Designing an antibody Fv against an OmpH family outer membrane protein

The starting design is an antibody Fv that sits against the helices of a bacterial OmpH family outer membrane protein. Any effect on binding described here is a computational judgment of a predicted structure, and neither structures nor outcomes are measured.

Target sequence: MKTILSLTAAFAFAATGATADTNTFQSIIGDAAKIQRDAQEISMQLKNKQPDFEAVKAKSEALSNDIKELRSDLAAFESTNPNLTGQQKKDWELVKTKAELLLIFSDQKNSLLSDGDVKKNRSMLRAYSDGIAKRAELLQQTAKRLSR

Starting design: VH: EVQLQESGPSLVKPSQTLSLTCSVTGDSISKNYWSWIRKFPGNKLEYMGYIYDESYIYYHPSLKSRISITRDTSKNQYYLQLNSVTTEDTATYYCASLNKDVWGAGTTVTVSS VL: DIVLTQSPATLSVTPGDSVSLSCRASQSILHALHWYQQKSHESPRLLIKYSPLLVSGIPSRFSGSGSGTDFTLSINSVETEDFGMYFCQQFYDLPYTFGGGTKLEIK

Predicted complex (target, then binder):
């Protein structure tokens, strides 16, 4: 492992780690893309004339796990980047807020899945899923700004 | 049955810190969004923020410089602190869990000399 | 911030009348709107969640409609217990925001 004056040395300099920062942002962007994809698949299933609600429940569990993975990666980023300032700090706060909205919306959708007549609530379940997908898209855009 | 109850002073002087407690019964405060909301004279409601846990806290941007929301899971309580209050902070303060559809009864706080 | 505009500010009716209360959002919030009733000295009471879903235990004379930017709370045959304040609240984006309220009062 190289140190101070090479790419390997950049791994030893967490405070200057442009390569480490880029990889960390790519993990967050990838997490959000997976969340977006899962939410879109749920929405598409709910558009079917006869939705497969067991598939919706299974994908909703996967979506919840994807959001938990995102939260873990956000916590890791924050622990290695404690001193953001200016526009980077503003964008970081936006990323965190959008991630929390993903979890809130996912929890409310899952409550609706478990407590109600899922056929009666189909359009509402779709609305939540579309909202999750849109927020995941916006999170990706904000995280891409941070990576530049 | 989840129940929330606010407690704290009814009168606070300008420039002091407003401190309120929300006591939660019927459920653990772990892994949920616990909110503070206030209603001003004239019926204007303002969402102040939430705590999920110590890593996930949200504050309304207009309050961010002077608000703190914390919790104590061993007491099943969460707290509001609002620093440097003025008469404009006179309101009824509610604790709530919006995703569980439950509100406390509210506590009226007057900020006056 | 997403602004919610409620109209009318005050609605004076006789028991038995049917009424509609309006809430307009400054941008699309899909279905992410709640309706609350608040009587004097009480906490808000959730009537409608996710715009059209009537909360369990709320009388069927209450109904919600709309999506996107225009939302309506309807009360068929107002009863004396229905007088009080009505608020809409969006939970589409943070900070969550509330409308200015509609006071439903006896004529």
């Amino acid at each position: 492992m190289k140190t101070i004056l090479s790419l390997t040395a950049a791994f030893a300099f967490a405070a200057t780690g442009a390569t480490a920062d880029t990889n960390t942002f790519q993990s967050i962007i990838g997490d959000a893309a997976k969340i977006q994809r899962d939410a879109q698949e749920i929405s598409m299933q709910l558009k079917n004339k006869q939705p497969d609600f067991e598939a919706v429940k299974a994908k909703s569990e996967a979506l919840s796990n994807d959001i938990k993975e995102l939260r873990s990666d956000l916590a890791a980023f924050e622990s290695t980047n404690p001193n953001l300032t200016g526009q980077q700090k503003k964008d970081w706060e936006l990323v965190k807020t959008k991630a929390e909205l993903l979890l809130i919306f996912s929890d409310q959708k899952n409550s609706l899945l478990s407590d109600g007549d899922v056929k009666k609530n189909r359009s509402m379940l779709r609305a939540y899923s579309d909202g999750i997908a849109k927020r995941a898209e916006l999170l990706q855009q904000t995280a891409k700004r941070l990576s530049r | 049955e989840v129940q929330l109850q606010e407690s704290g002073p009814s009168l606070v002087k300008p420039s002091q810190t407003l401190s309120l407690t929300c006591s939660v019964t019927g459920d653990s405060i772990s892994k949920n969004y616990w909110s503070w909301i206030r209603k001003f004279p004239g019926n204007k409601l303002e969402y102040m923020g939430y705590i999920y846990d110590e890593s996930y806290i949200y504050y309304h941007p207009s309050l961010k410089s002077r608000i703190s929301i914390t919790r104590d899971t061993s007491k099943n309580q969460y707290y509001l602190q609002l620093n440097s209050v003025t008469t404009e902070d006179t309101a009824t303060y509610y604790c709530a869990s919006l995703n569980k559809d439950v509100w406390g009864a509210g506590t009226t706080v007057t900020v006056s000399s | 911030d997403i602004v919610l505009t409620q109209s009318p500010a005050t609605l004076s009716v006789t028991p038995g009348d049917s009424v509609s209360l309006s809430c307009r959002a400054s941008q699309s919030i899909l279905h992410a709107l709640h309706w609350y009733q608040q009587k004097s000295h009480e906490s808000p009471r959730l009537l409608i969640k996710y715009s059209p879903l009537l909360v369990s235990g709320i009388p069927s004379r209450f109904s919600g409609s709309g999506s996107g930017t225009d939302f309506t709370l309807s009360i068929n045959s107002v009863e004396t217990e229905d007088f009080g304040m009505y608020f809409c609240q969006q939970f589409y984006d943070l900070p969550y925001t509330f409308g200015g309220g509609t006071k439903l009062e006896i004529k």

Binder residues are marked HC (heavy chain) or LC (light chain) and numbered sequentially along each chain, with no antibody numbering scheme. Unmarked residues belong to the target. The parent sequence is the best design so far.

At the outset, HC Y33 hydrogen-bonds to E100 and lies against L103 and I104, while HC Y50, HC Y52, HC Y56 and HC Y58 cover R71, T97 and E100. LC H31, LC Y50 and LC P52 gather around M124. LC F91 meets F105, Q108 and Y128, LC Y92 reaches R135, and LC L94 rests on T97 and L101.

Swapping in HC S55R is predicted to make the Fv a stronger binder. Neither serine nor arginine holds a steady target contact at this CDR-H2 position, so direct contacts do not explain the gain. The pose shifts, bringing LC L30 onto K134 and LC K49 onto M124 while HC Y33 loses its hydrogen bond to E100. The mutation is carried forward.

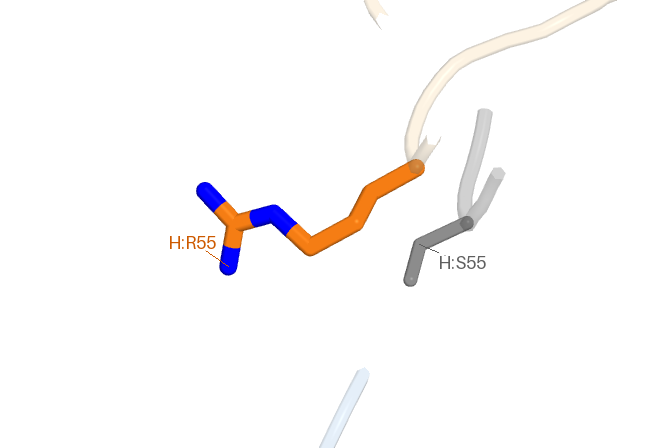
HC S55R, with no target residue near enough to draw; close-ups show old side chains in gray, new ones in orange and target residues in blue. Each close-up shows one of several predicted models, with close polar atoms joined by dashes; the discussion ignores those that don't recur across predictions.

Next to the parent sequence, the HC N99K/LC D93Y/LC L94I variant is expected to bind far worse. In the parent, HC N99 touches Q108, LC D93 forms a salt bridge with K98, and LC L94 contacts T97 and L101. Removing the salt bridge may hurt, but the variant cannot be placed reliably on the target, and the cause stays open.

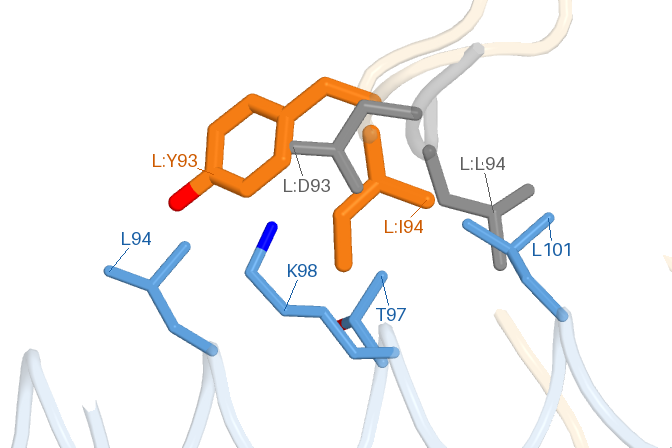
LC D93Y/LC L94I laid onto the parent's pose, near the target's L94, T97, K98 and L101.

Carrying HC Y56S/LC A32S, the binder is predicted to outperform its parent. HC Y56 lies against R71 and E100, whereas the serine hydrogen-bonds to E100. A small hydroxyl side chain may suit this charged patch better than a ring. In CDR-L1, LC A32 only grazes R135 and its replacement only grazes F105. The credit cannot be divided, and both mutations are kept.

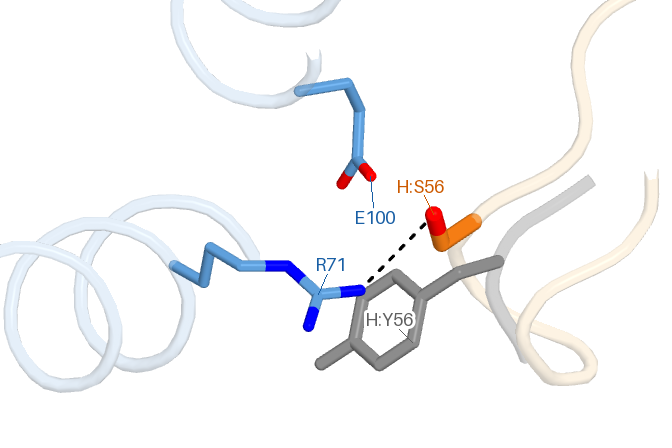
HC Y56S with R71 and E100.

In predicted binding, the LC L30I/LC S32D/LC Y50S variant is essentially unchanged. LC D32 makes a salt bridge with R135, and LC I30 reaches K134 where the leucine only brushes G131. Shrinking LC Y50 in CDR-L2, however, gives up its packing on M124 and Y128. Gains and losses may cancel in the shifted pose, and the parent stays.

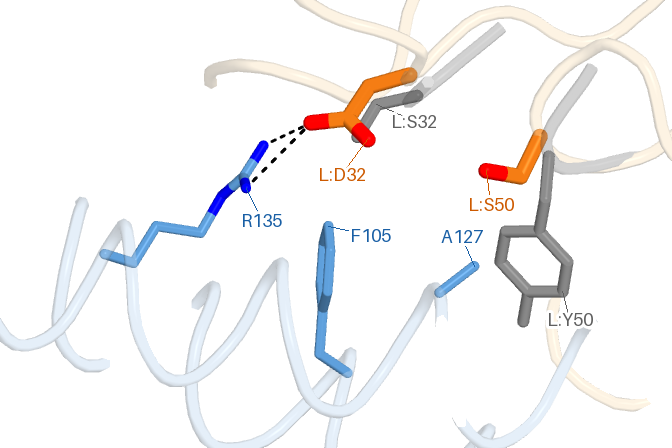
LC Y50S/LC S32D with F105, A127 and R135, the old binder laid onto the new pose.

According to the structural model, HC Y33R/HC D53N/LC L94V greatly decreases binding. No dependable pose emerges. In the parent, HC Y33 in CDR-H1 covers L103 and I104, LC L94 covers L101, and HC D53 has no steady partner. A charged arginine is plausibly a poor substitute for a ring on that hydrophobic patch, though the other mutations could contribute.

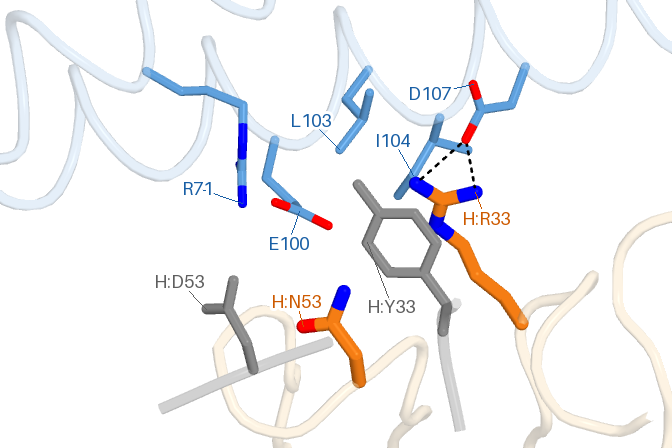
HC Y33R/HC D53N with R71, E100, L103, I104 and D107.

Introducing LC H31Y/LC L53K/LC F91N should, by prediction, give a far stronger binder. Where LC H31 only skims A127, the tyrosine packs against M124 and Y128 and makes a backbone hydrogen bond with Y128. The larger ring probably covers this largely hydrophobic surface better. LC K53 settles against M124, which the leucine hardly reaches, while LC N91, like the phenylalanine, touches Q108 only lightly.

The pose also moves. HC Y33 now hydrogen-bonds to R71, and HC R55 gains a salt bridge with E78 and a backbone hydrogen bond with K96. The improvement belongs to the three mutations together, and all pass into the parent sequence.

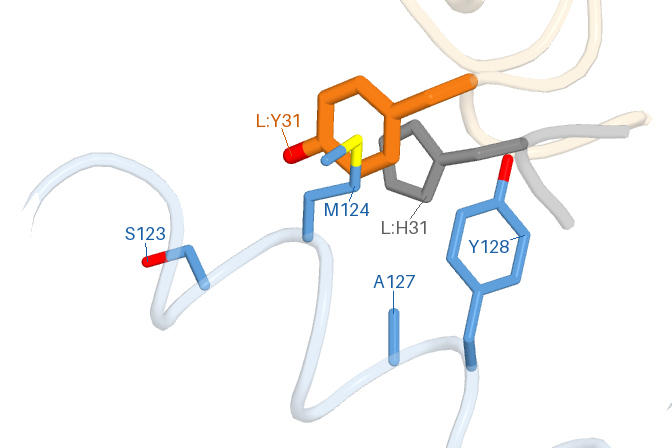
LC H31Y with S123, M124, A127 and Y128.

Compared with this parent, the HC Y33F/LC L30G/LC Y96F variant is modelled as binding worse. HC F33 packs against L103, I104 and D107 but cannot make the tyrosine's hydrogen bonds to R71 and D107. LC F96 in CDR-L3 likewise exchanges a hydrogen bond to Q108 for contact with I104. Glycine at LC 30 abandons A127 and Y128. Any of these losses could matter, and the design is dropped.

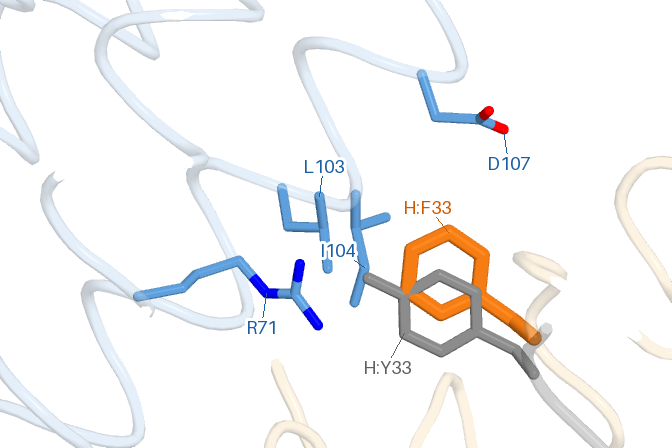
HC Y33F with R71, L103, I104 and D107.

With LC L30W/LC D93Y/LC Y96T, the binder is expected to fall far below its parent. Its position on the target is too uncertain to read new contacts. The mutations replace a leucine lying on A127 and Y128, an aspartate now paired with R135, and the tyrosine bonded to Q108. Both designs containing LC D93Y fail to settle, which casts suspicion on it without isolating it.

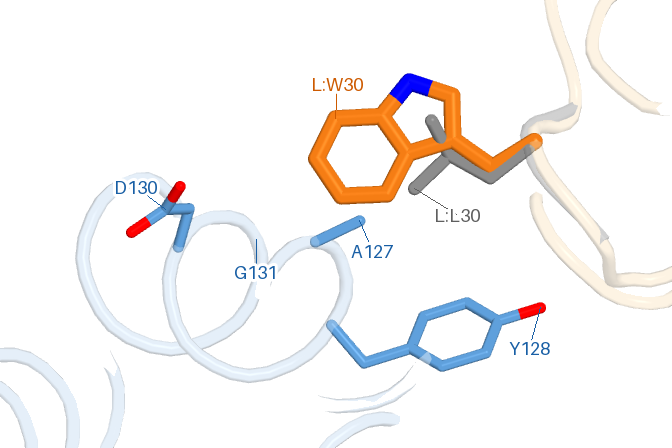
LC L30W laid onto the parent's pose, near A127, Y128, D130 and G131.

As for the LC L30I/LC Y31W/LC Y96R variant, computed binding is severely impaired. LC I30 preserves the contacts with A127 and Y128. LC W31 lies on S123, M124 and A127, losing the tyrosine's hold on Y128, and LC R96 gives up the Q108 hydrogen bond and scarcely reaches I104. These last two changes seem the likelier causes, and the pose shifts too.

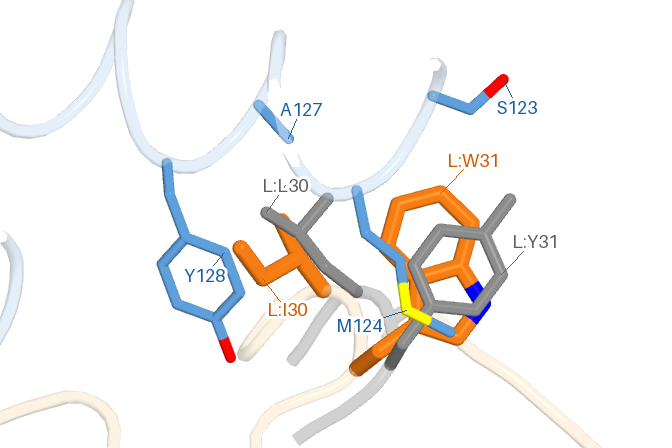
LC Y31W/LC L30I with S123, M124, A127 and Y128.

The model indicates that HC S30T/LC Y96F sharply reduces binding. HC 30 has no steady contact as serine or threonine, while LC F96 again trades the Q108 hydrogen bond for packing on I104, and the pose moves. This points toward the hydroxyl of LC Y96, although an indirect effect of HC S30T remains possible.

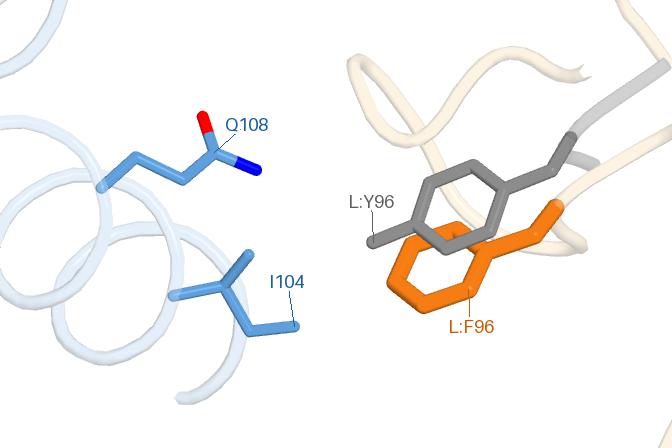
LC Y96F with I104 and Q108.

Substituting HC Y52N/HC S56D/LC L94F is predicted to leave a much weaker binder. HC N52 keeps little of the tyrosine's contact with R71. HC D56 forms a salt bridge with R71, but puts a negative charge beside E100, the serine's hydrogen-bond partner. LC F94 spreads from L101 onto T97 and E100, and in the shifted pose HC Y33 and HC Y50 both leave I104. Repulsion and lost packing may outweigh the new contacts.

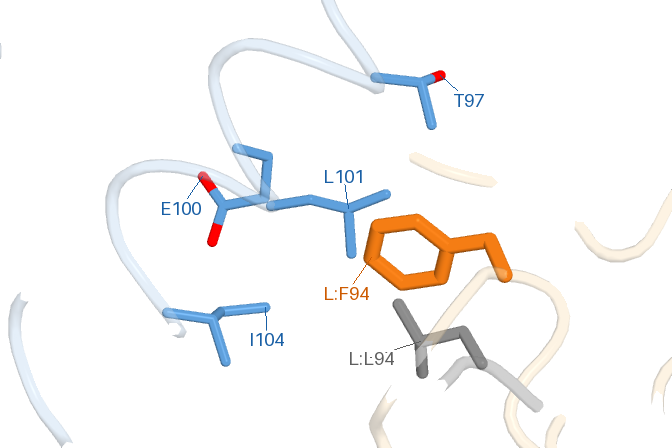
LC L94F with T97, E100, L101 and I104.

Relative to the parent sequence, the HC Y50H/LC Y50F/LC Y92R variant binds far worse in the model. The pose changes, and HC H50 hydrogen-bonds to E100 instead of packing on I104. LC F50 keeps Y128 but exchanges K109 and L112 for F105, M124 and A127. LC R92 loses the tyrosine's packing on F105 and backbone hydrogen bond with R135. An arginine near R135 may be unfavorable, but blame cannot be assigned.

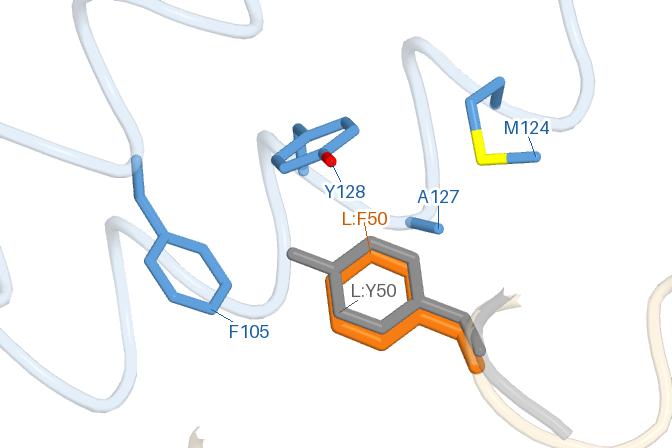
LC Y50F with F105, M124, A127 and Y128, the old binder laid onto the new pose.

Bearing HC Y33F/LC P52D, the binder is expected to bind about as well as its parent. HC F33 again swaps hydrogen bonds for wider packing across L103, I104 and D107, and LC D52 brushes M124 where the proline has no steady contact. HC R55 loses E78, but HC D53 pairs with R71 and HC Y50 bonds to E100, perhaps in compensation. The parent stays.

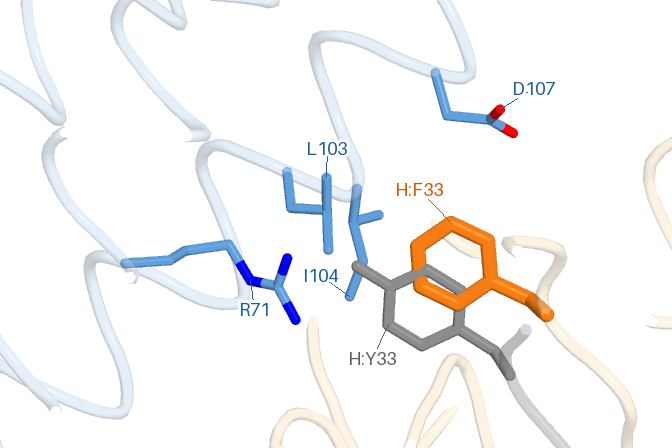
HC Y33F with R71, L103, I104 and D107.

For the HC Y33F/LC P52D/LC L94I variant, predicted binding is improved. The first two mutations make the same contacts as in the previous design, so the comparison points to LC L94I, at least in this background. Leucine and isoleucine both rest on L101, leaving the gain unexplained by contacts alone. The branched shape may fit the slightly different set of neighbors in the shifted pose. All three mutations are kept.

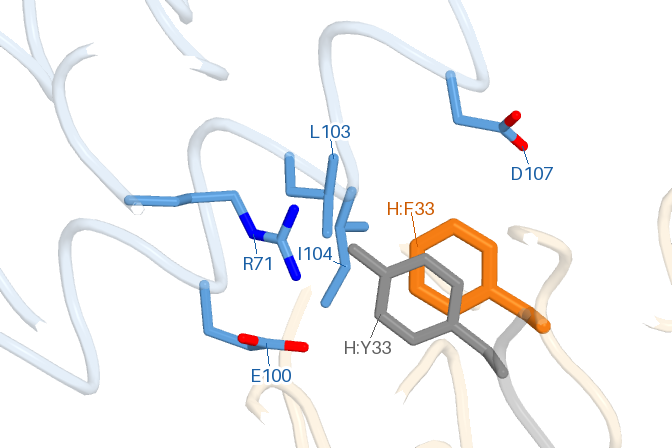
HC Y33F with R71, E100, L103, I104 and D107.

This last design is the best overall, with a confidently modelled interface and far better predicted binding than the start. It carries HC Y33F/S55R/Y56S and LC H31Y/A32S/P52D/L53K/F91N/L94I.

Final design: VH: EVQLQESGPSLVKPSQTLSLTCSVTGDSISKNFWSWIRKFPGNKLEYMGYIYDERSIYYHPSLKSRISITRDTSKNQYYLQLNSVTTEDTATYYCASLNKDVWGAGTTVTVSS VL: DIVLTQSPATLSVTPGDSVSLSCRASQSILYSLHWYQQKSHESPRLLIKYSDKLVSGIPSRFSGSGSGTDFTLSINSVETEDFGMYFCQQNYDIPYTFGGGTKLEIK

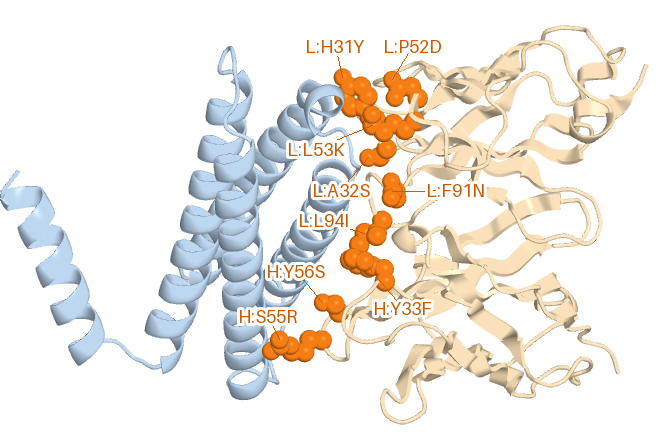
The whole final complex, with the target pale blue, the binder pale orange and side chains that differ from the start as orange spheres.

The predictions favor covering the target's hydrophobic patches with rings and aliphatic side chains. L103 and I104 take an aromatic at HC 33, supported by HC Y50, HC Y52 and LC Y96. L101 takes isoleucine at LC 94, and F105 takes LC Y92. The surface spanning L112, M124, A127 and Y128 is covered by LC L30, LC Y31, LC Y50 and LC K53.

Around these patches, the predictions favor matched polar partners. HC S56 bonds to both R71 and E100, and HC D53 pairs with R71. HC N99 meets D107, LC S32 and LC N91 bond to Q108, and LC K53 bonds to N121.

They argue against arginine at HC 33 or LC 92, aspartate at HC 56 beside E100, tryptophan at LC 31, and replacing LC D93 or LC Y96. Each warning comes from combined mutations and is therefore tentative. The one about LC Y96 recurs most often, although that residue's bond to Q108 gives way to packing on I104 in the best design.